# Variants of a minibinder against RusA

The target is the crossover junction endodeoxyribonuclease RusA.

Target sequence: MSDWLEIALPYPPSVNHYWRHTRNGRHYISEKGQAFREQVVEICKQFDPFKGAVQTVLQVYYPDKRRRDPDNLEKALWDALTIGGLIEEDHNQILVDKRMITAGFKKGGMIILKIRDYGNA

Starting binder sequence: NPNRFLPINLGGETILMTAAIFLDYADDFIEEVKEIGEENLSPHEKEVYRDILKAYPKVEALQ

Folding the sequences together gives this model.
């Protein structure tokens, strides 16, 4: 299939290191989470934003062989891509066809994002 | 510019990678090949390996 944008992205920090607790039980972004978010925002500036629904494939290189919850990774990534403006929103009317594939392991981790307009399939 | 994305051809796909990300990925891939042996790579993995070796000196020269 043509017209995929394929970019390598940094691996987000774990959910336990992405958010911090307040004494009121609220969460705020940690220094590590903020650094990841800012890095992704700078990346997004280099690409034209996608308008409307998208099709995505995440090829994930995990940082080690520990068992992990892929939902935590996705939450951090889609949040950052939305804030950076590459996608309009991170809900079911934008992310209408998403796949996640365990591609392997790599020290430090890495994500390859494949993305295209949903109507081009 | 260390933040510039380069078009890297790997196994029939073009993936945009910074030089640092590519070299780090390539070093890990090459080390894995040394451990398992080139003859034990799948046909696709062999294609990726050849692509990595071809791109490596070109990307390294940009550092």
């Amino acid at each position: 299939m043509s017209d995929w944008l394929e970019i390598a992205l940094p691996y987000p920090p774990s959910v336990n290191h992405y958010w911090r607790h307040t004494r009121n039980g609220r969460h705020y972004i940690s220094e590590k989470g903020q650094a990841f978010r800012e890095q992704v925002v700078e990346i997004c500036k280099q690409f034209d934003p996608f308008k409307g629904a998208v099709q995505t494939v995440l090829q994930v290189y995990y940082p080690d062989k520990r068992r992990r919850d892929p939902d935590n990774l996705e939450k951090a990534l889609w949040d950052a891509l939305t804030i950076g403006g590459l996608i309009e929103e991170d809900h079911n009317q934008i992310l209408v066809d998403k796949r996640m594939i365990t591609a392997g392991f790599k020290k430090g981790g890495m994500i390859i994002l494949k993305i295209r307009d949903y109507g081009n399939a | 510019n260390p933040n510039r994305f380069l078009p890297i051809n790997l196994g029939g796909e073009t993936i945009l990678m910074t030089a640092a990300i590519f070299l780090d990925y390539a070093d890990d891939f090459i080390e894995e090949v040394k451990e398992i042996g080139e003859e034990n790579l799948s046909p696709h993995e062999k294609e990726v390996y050849r692509d990595i070796l071809k791109a490596y000196p070109k990307v390294e020269a940009l550092q």

All structures and changes in binding described here are computed predictions, not laboratory measurements.

## Trial 1: L16F+Y25R

Binder Leu16, on the second strand, forms backbone hydrogen bonds with target Glu6 and Ala8 and rests against Phe47. Binder Tyr25, in the first helix, contacts target Lys106 and Met110. The predicted effect of L16F+Y25R on binding is detrimental, and the starting sequence remains the working design. The variant cannot be placed reliably on the target. A ring might crowd the paired strands, or arginine might repel target Lys106, but the trial does not separate the two changes.

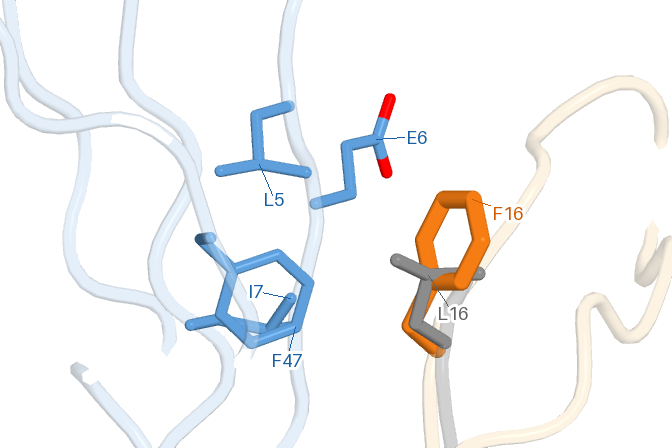
L16F overlaid on the earlier pose, with the old side chain gray, the new one orange, and target Leu5, Glu6, Ile7 and Phe47 blue. Only one of the repeated predictions is pictured each time, with dashes for its possible hydrogen bonds; the text follows the consensus of the predictions, so the two can differ.

## Trial 2: Y49L

Tyr49 lies in the binder's second helix and makes no consistent contact with the target. Judged against the working design, Y49L confers essentially no change in predicted binding and is not kept. Leucine also stays clear of the target, which probably explains why losing the ring and hydroxyl matters little.

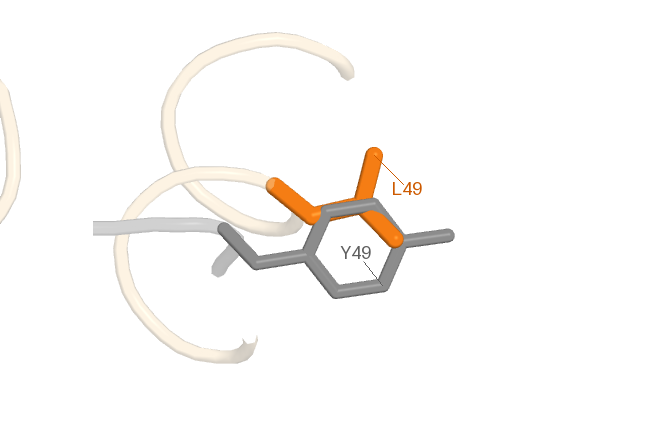
Y49L, with no target residue near enough to be shown.

## Trial 3: F29R

Phe29, in the binder's first helix, has no stable partner on the target. Were the binder to take on F29R, the expected result would be an improvement in binding, and the change enters the working design. Arg29 has no stable partner either, so the contacts do not explain the gain.

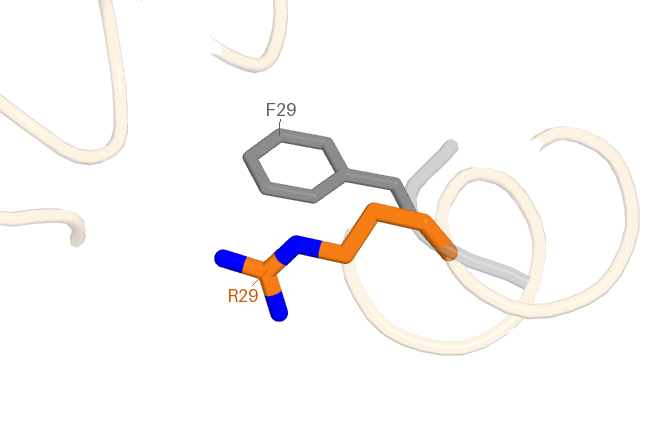
F29R, with no target residue within drawing range.

## Trial 4: L16R

In the working design, Leu16 pairs with the target strand at Glu6 and Ala8 and lies against target Ile7 and Phe47. If the binder is given L16R, it is predicted to bind worse, so leucine stays.

Arginine keeps the backbone pairing and the Phe47 contact but trades target Ile7 for Glu6. Elsewhere, binder Phe5 gains contact with target Ile7 and a backbone hydrogen bond to Gln46, and binder Asp28 bonds to the backbone of target Lys107. The cost of placing a charge beside a hydrophobic patch may outweigh these additions.

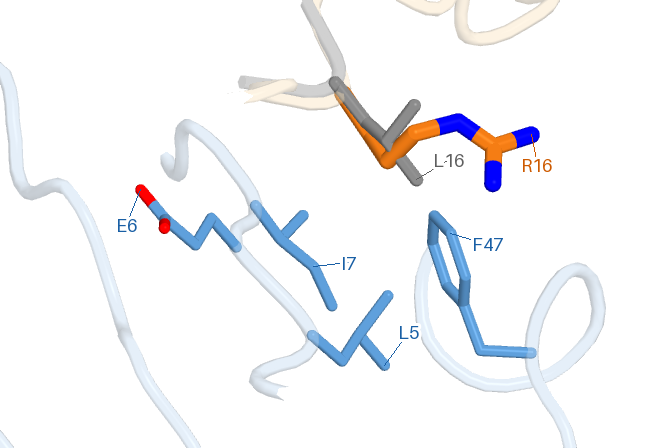
L16R beside target Leu5, Glu6, Ile7 and Phe47.

## Trial 5: F5L

Phe5 extends from a binder loop onto target Ile43, Gln46 and Phe47, at the end of a helix. The computed effect of F5L on binding is strongly favorable, and the change is carried forward.

Leucine retains those partners, reaches target Ile7 and hydrogen-bonds through its backbone to Gln46. Binder Asn3 now meets target Glu42 and binder Ile21 meets target Leu9, while binder Leu16 loses its contact with Ile7. The smaller, branched side chain probably fits this hydrophobic patch better than a flat ring, letting the binder settle more closely.

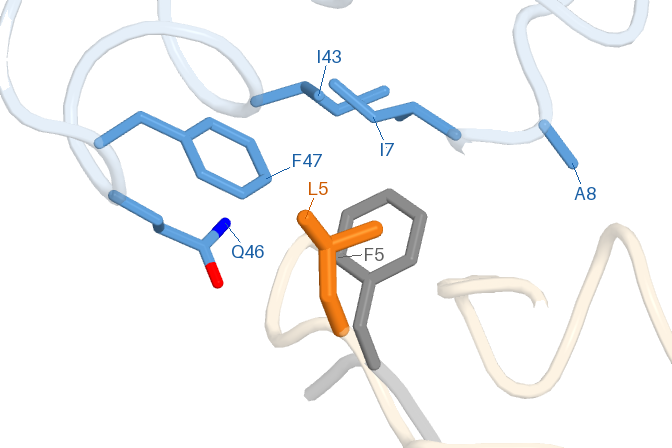
F5L among target Ile7, Ala8, Ile43, Gln46 and Phe47.

## Trial 6: T18I

Thr18, in the loop leading into the binder's first helix, only grazes target Ile43. Judged against the working design, T18I confers diminished predicted binding and is set aside.

Isoleucine makes fuller contact with Ile43, binder Asn3 gains a hydrogen bond to target Gln39, and binder Ile21 reaches target Pro10. These added contacts do not account for the loss. One possibility is that the threonine hydroxyl stabilizes the start of the helix, which isoleucine cannot do.

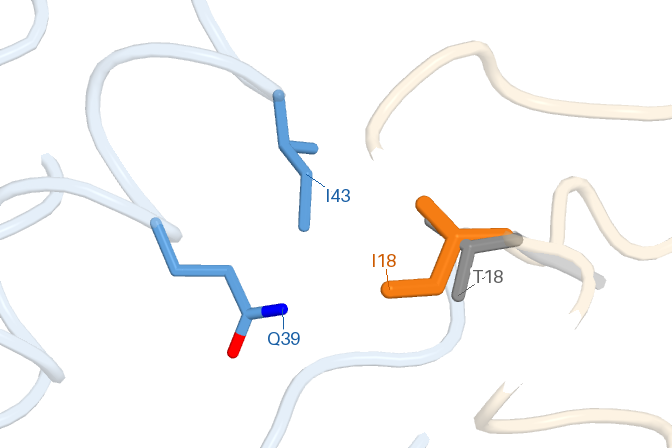
T18I near target Gln39 and Ile43.

## Trial 7: L5S+T14M

Binder Leu5 sits against target Ile7, Ile43, Gln46 and Phe47, whereas Thr14, on the binder's second strand, just brushes target Glu6. Were the binder to take on L5S+T14M, the modelled result would be weaker binding, so neither change is kept. Ser5 preserves the backbone hydrogen bond to Gln46 but none of the packing, and Met14 remains marginal. Uncovering the hydrophobic patch is the likelier cause, although neither change is tested alone.

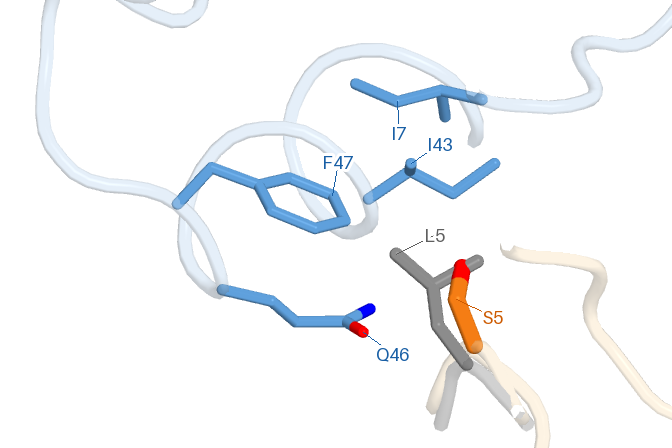
L5S facing target Ile7, Ile43, Gln46 and Phe47.

## Trial 8: Y25F

Binder Tyr25 lays its ring against target Lys106 and Met110. If the binder is given Y25F, it is expected to bind about as before, and tyrosine is retained. Phenylalanine holds both contacts and adds one with target Tyr61, suggesting that the ring does the packing and the hydroxyl is dispensable.

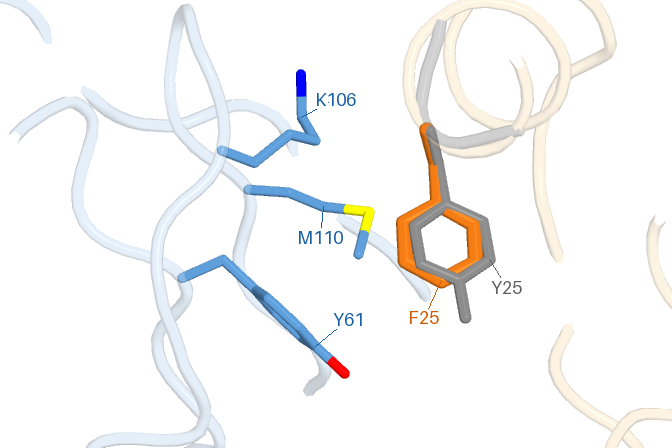
Y25F with target Tyr61, Lys106 and Met110.

## Trial 9: D28N

Asp28, in the binder's first helix, touches Lys106 in a target loop. The predicted effect of D28N on binding is neutral, and the working design is unchanged. Asparagine still touches Lys106, although binder Tyr25 no longer does. Despite the nearby lysine, a negative charge here appears to contribute little.

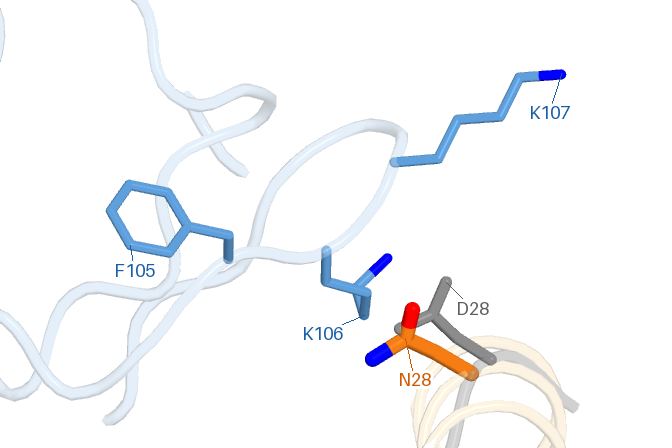
D28N alongside target Phe105, Lys106 and Lys107.

## Trial 10: N3Y+E32Q

Binder loop residue Asn3 contacts target Glu42 and hydrogen-bonds through its backbone to Gln46. Glu32, in the binder's first helix, has no lasting target contact. Judged against the working design, N3Y+E32Q confers improved predicted binding, and both changes are adopted.

Tyr3 keeps the interactions of asparagine and extends to target Gln39, while Gln32 forms a hydrogen bond to the backbone of target Phe105. Broader coverage of the target helix, the new hydrogen bond, or both could be responsible.

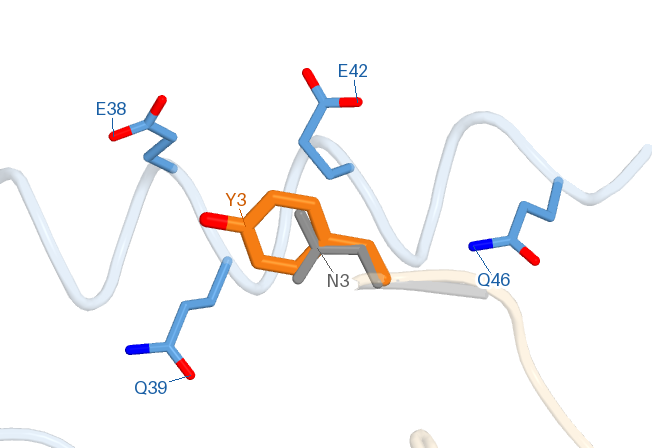
N3Y next to target Glu38, Gln39, Glu42 and Gln46.

## Trial 11: E13N+T18F

Glu13, on the binder's second strand, lies against target Glu6 despite their shared negative charge, and binder Thr18 now rests on target Ile43. Were the binder to take on E13N+T18F, the predicted result would be a large loss of binding, so the pair is discarded.

No dependable bound arrangement emerges. Asparagine would be expected to ease the charge repulsion, which casts suspicion on the bulky ring at position 18, but this trial cannot assign the loss to either change.

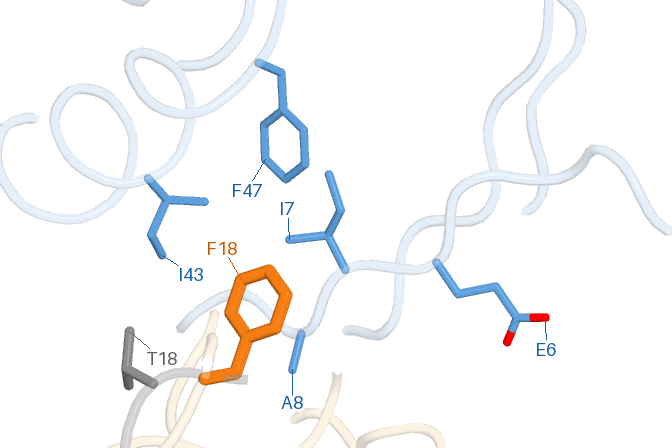
T18F overlaid on the earlier pose, with target Glu6, Ile7, Ala8, Ile43 and Phe47.

## Trial 12: Y3R

Binder Tyr3 spans target Gln39 and Glu42, with its backbone bonded to Gln46. If the binder is given Y3R, it is predicted to bind less well, and tyrosine stays. Arginine keeps the Glu42 contact and the backbone bond but loses Gln39, and binder Thr18 parts from target Ile43. No salt bridge appears with Glu42, so the ring's broad surface seems more useful here than a complementary charge.

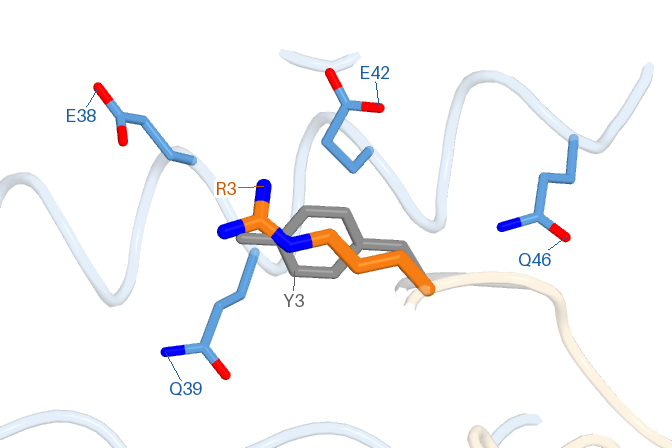
Y3R beside target Glu38, Gln39, Glu42 and Gln46.

## Trial 13: D24Q

Asp24, in the binder's first helix, lies against target Lys106 and forms a salt bridge with it. The computed effect of D24Q on binding is detrimental, and aspartate is retained. The longer, neutral glutamine finds no consistent partner on the target, suggesting that charge attraction holds this contact together.

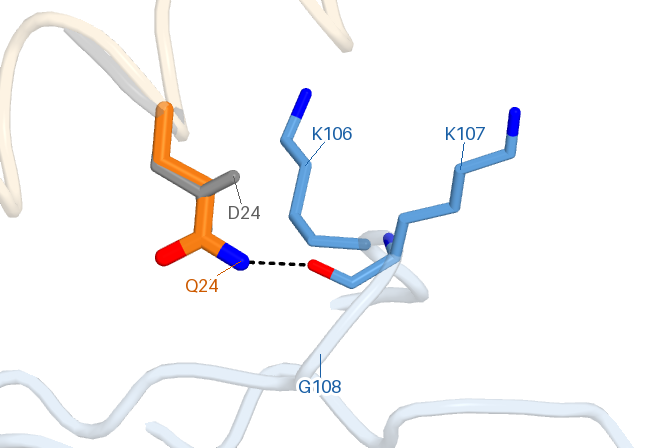
D24Q near target Lys106, Lys107 and Gly108.

## Trial 14: T18L

Binder Thr18 contacts Ile43 on the target helix. Judged against the working design, T18L confers greatly diminished predicted binding and is rejected. The variant's placement is too uncertain for contacts to be read. Isoleucine, phenylalanine (together with E13N) and leucine all fare worse than threonine, consistent with a loop position that needs a small side chain, a hydroxyl, or both.

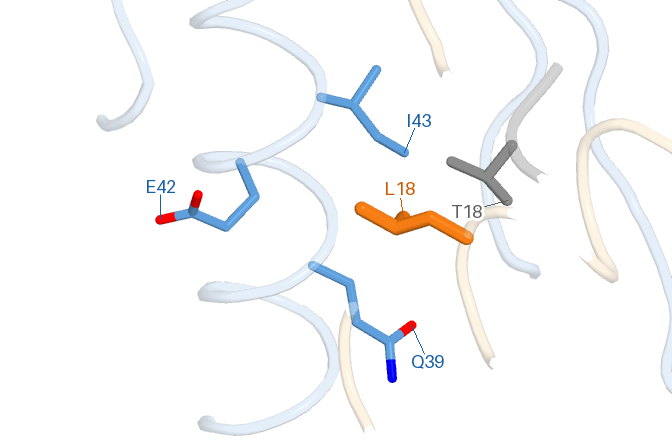
T18L with target Gln39, Glu42 and Ile43.

## Trial 15: I21M

Ile21, in the binder's first helix, sits on the target strand residues Ala8, Leu9 and Met110. Were the binder to take on I21M, the expected result would be no appreciable change in binding, so isoleucine remains. Methionine keeps these contacts and adds target Pro10, while binder Thr18 loses touch with target Ile43. This nonpolar surface seems to accept either side chain, and the gain and loss may offset each other.

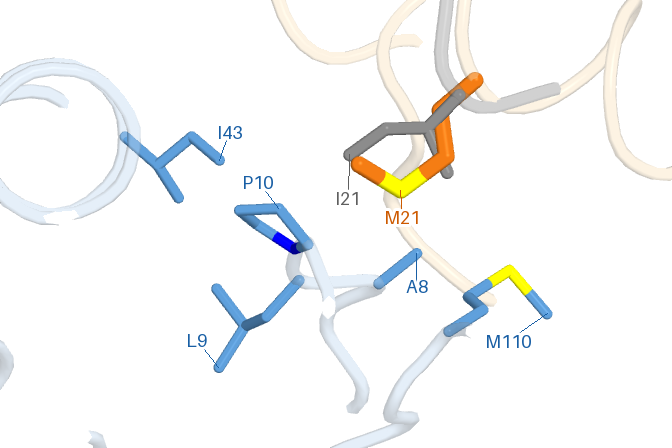
I21M among target Ala8, Leu9, Pro10, Ile43 and Met110.

## Trial 16: Y25W

Binder Tyr25 still rests on target Lys106 and Met110. If the binder is given Y25W, it is predicted to bind much the same, and the change is not adopted. Tryptophan has the same partners, and binder Asp28 gains a hydrogen bond to the backbone of target Lys107. All three aromatic side chains perform similarly, suggesting that the site tolerates a larger ring without rewarding it.

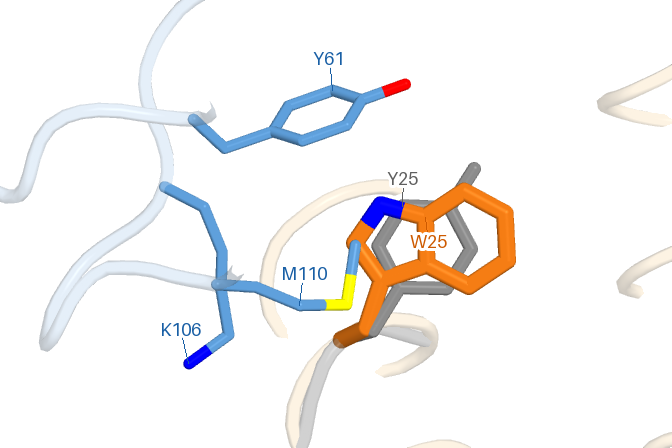
Y25W next to target Tyr61, Lys106 and Met110.

## Trial 17: D28N

With N3Y+E32Q in the working design, binder Asp28 touches both Lys106 and Lys107 of the target. The predicted effect of D28N in this setting is neutral, and aspartate stays. Asparagine keeps only the Lys106 contact, so neither the charge nor the contact with Lys107 appears important at this position.

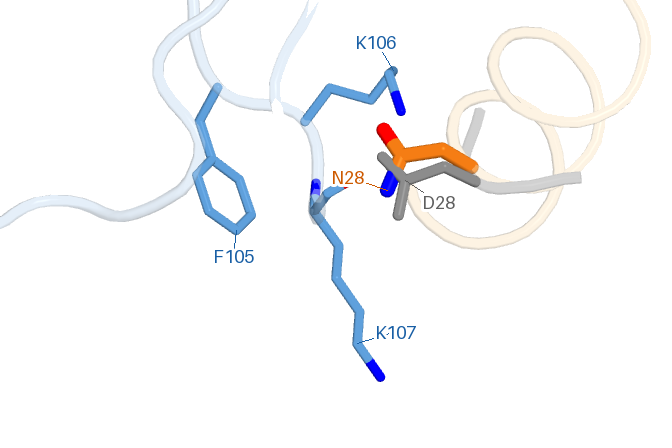
D28N beside target Phe105, Lys106 and Lys107.

## The final design

The highest-ranked design in the series carries N3Y+F5L+F29R+E32Q. It is predicted to bind far better than the starting design, and its interface is modelled with confidence.

Final binder sequence: NPYRLLPINLGGETILMTAAIFLDYADDRIEQVKEIGEENLSPHEKEVYRDILKAYPKVEALQ

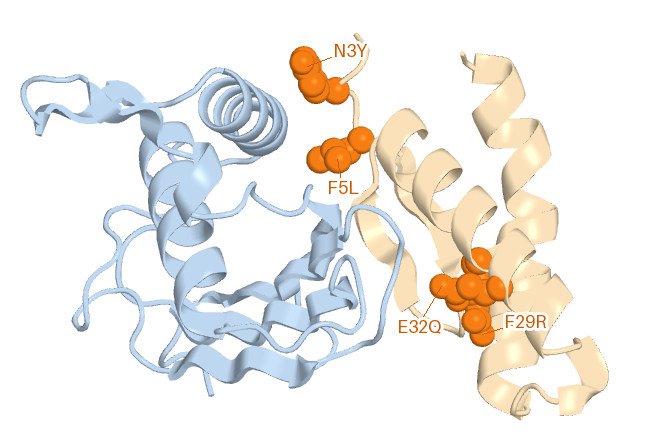
The whole final complex, with the target pale blue, the binder pale orange and the side chains that differ from the start as orange spheres.

## What RusA wants from a binder

The predictions favor a binder strand that pairs with the target backbone at Glu6 and Ala8, surrounded by hydrophobic side chains of moderate size. Binder Leu16 makes that pairing, flanked by Ile15 and Met17, and arginine in its place is disfavored. The largest gain comes from leucine rather than phenylalanine at binder position 5, against target Ile7, Ile43 and Phe47. At binder position 21, isoleucine and methionine serve about equally against target Ala8, Leu9 and Met110.

Along the target helix, tyrosine is preferred to arginine at binder position 3. Around target Lys106, the predictions favor aspartate at binder position 24 for the salt bridge and accept any of the three aromatics tried at 25, while position 28 need not be charged. Binder Gln32 reaches the backbone of target Phe105, though its benefit is not separated from that of Tyr3, and binder Arg29 helps without a steady contact.

Besides arginine at binder positions 3 and 16, the predictions argue against neutralizing Asp24 and probably against a small polar residue at position 5. Above all, they favor keeping threonine at binder position 18 and avoiding larger hydrophobic side chains there, even those that add contacts.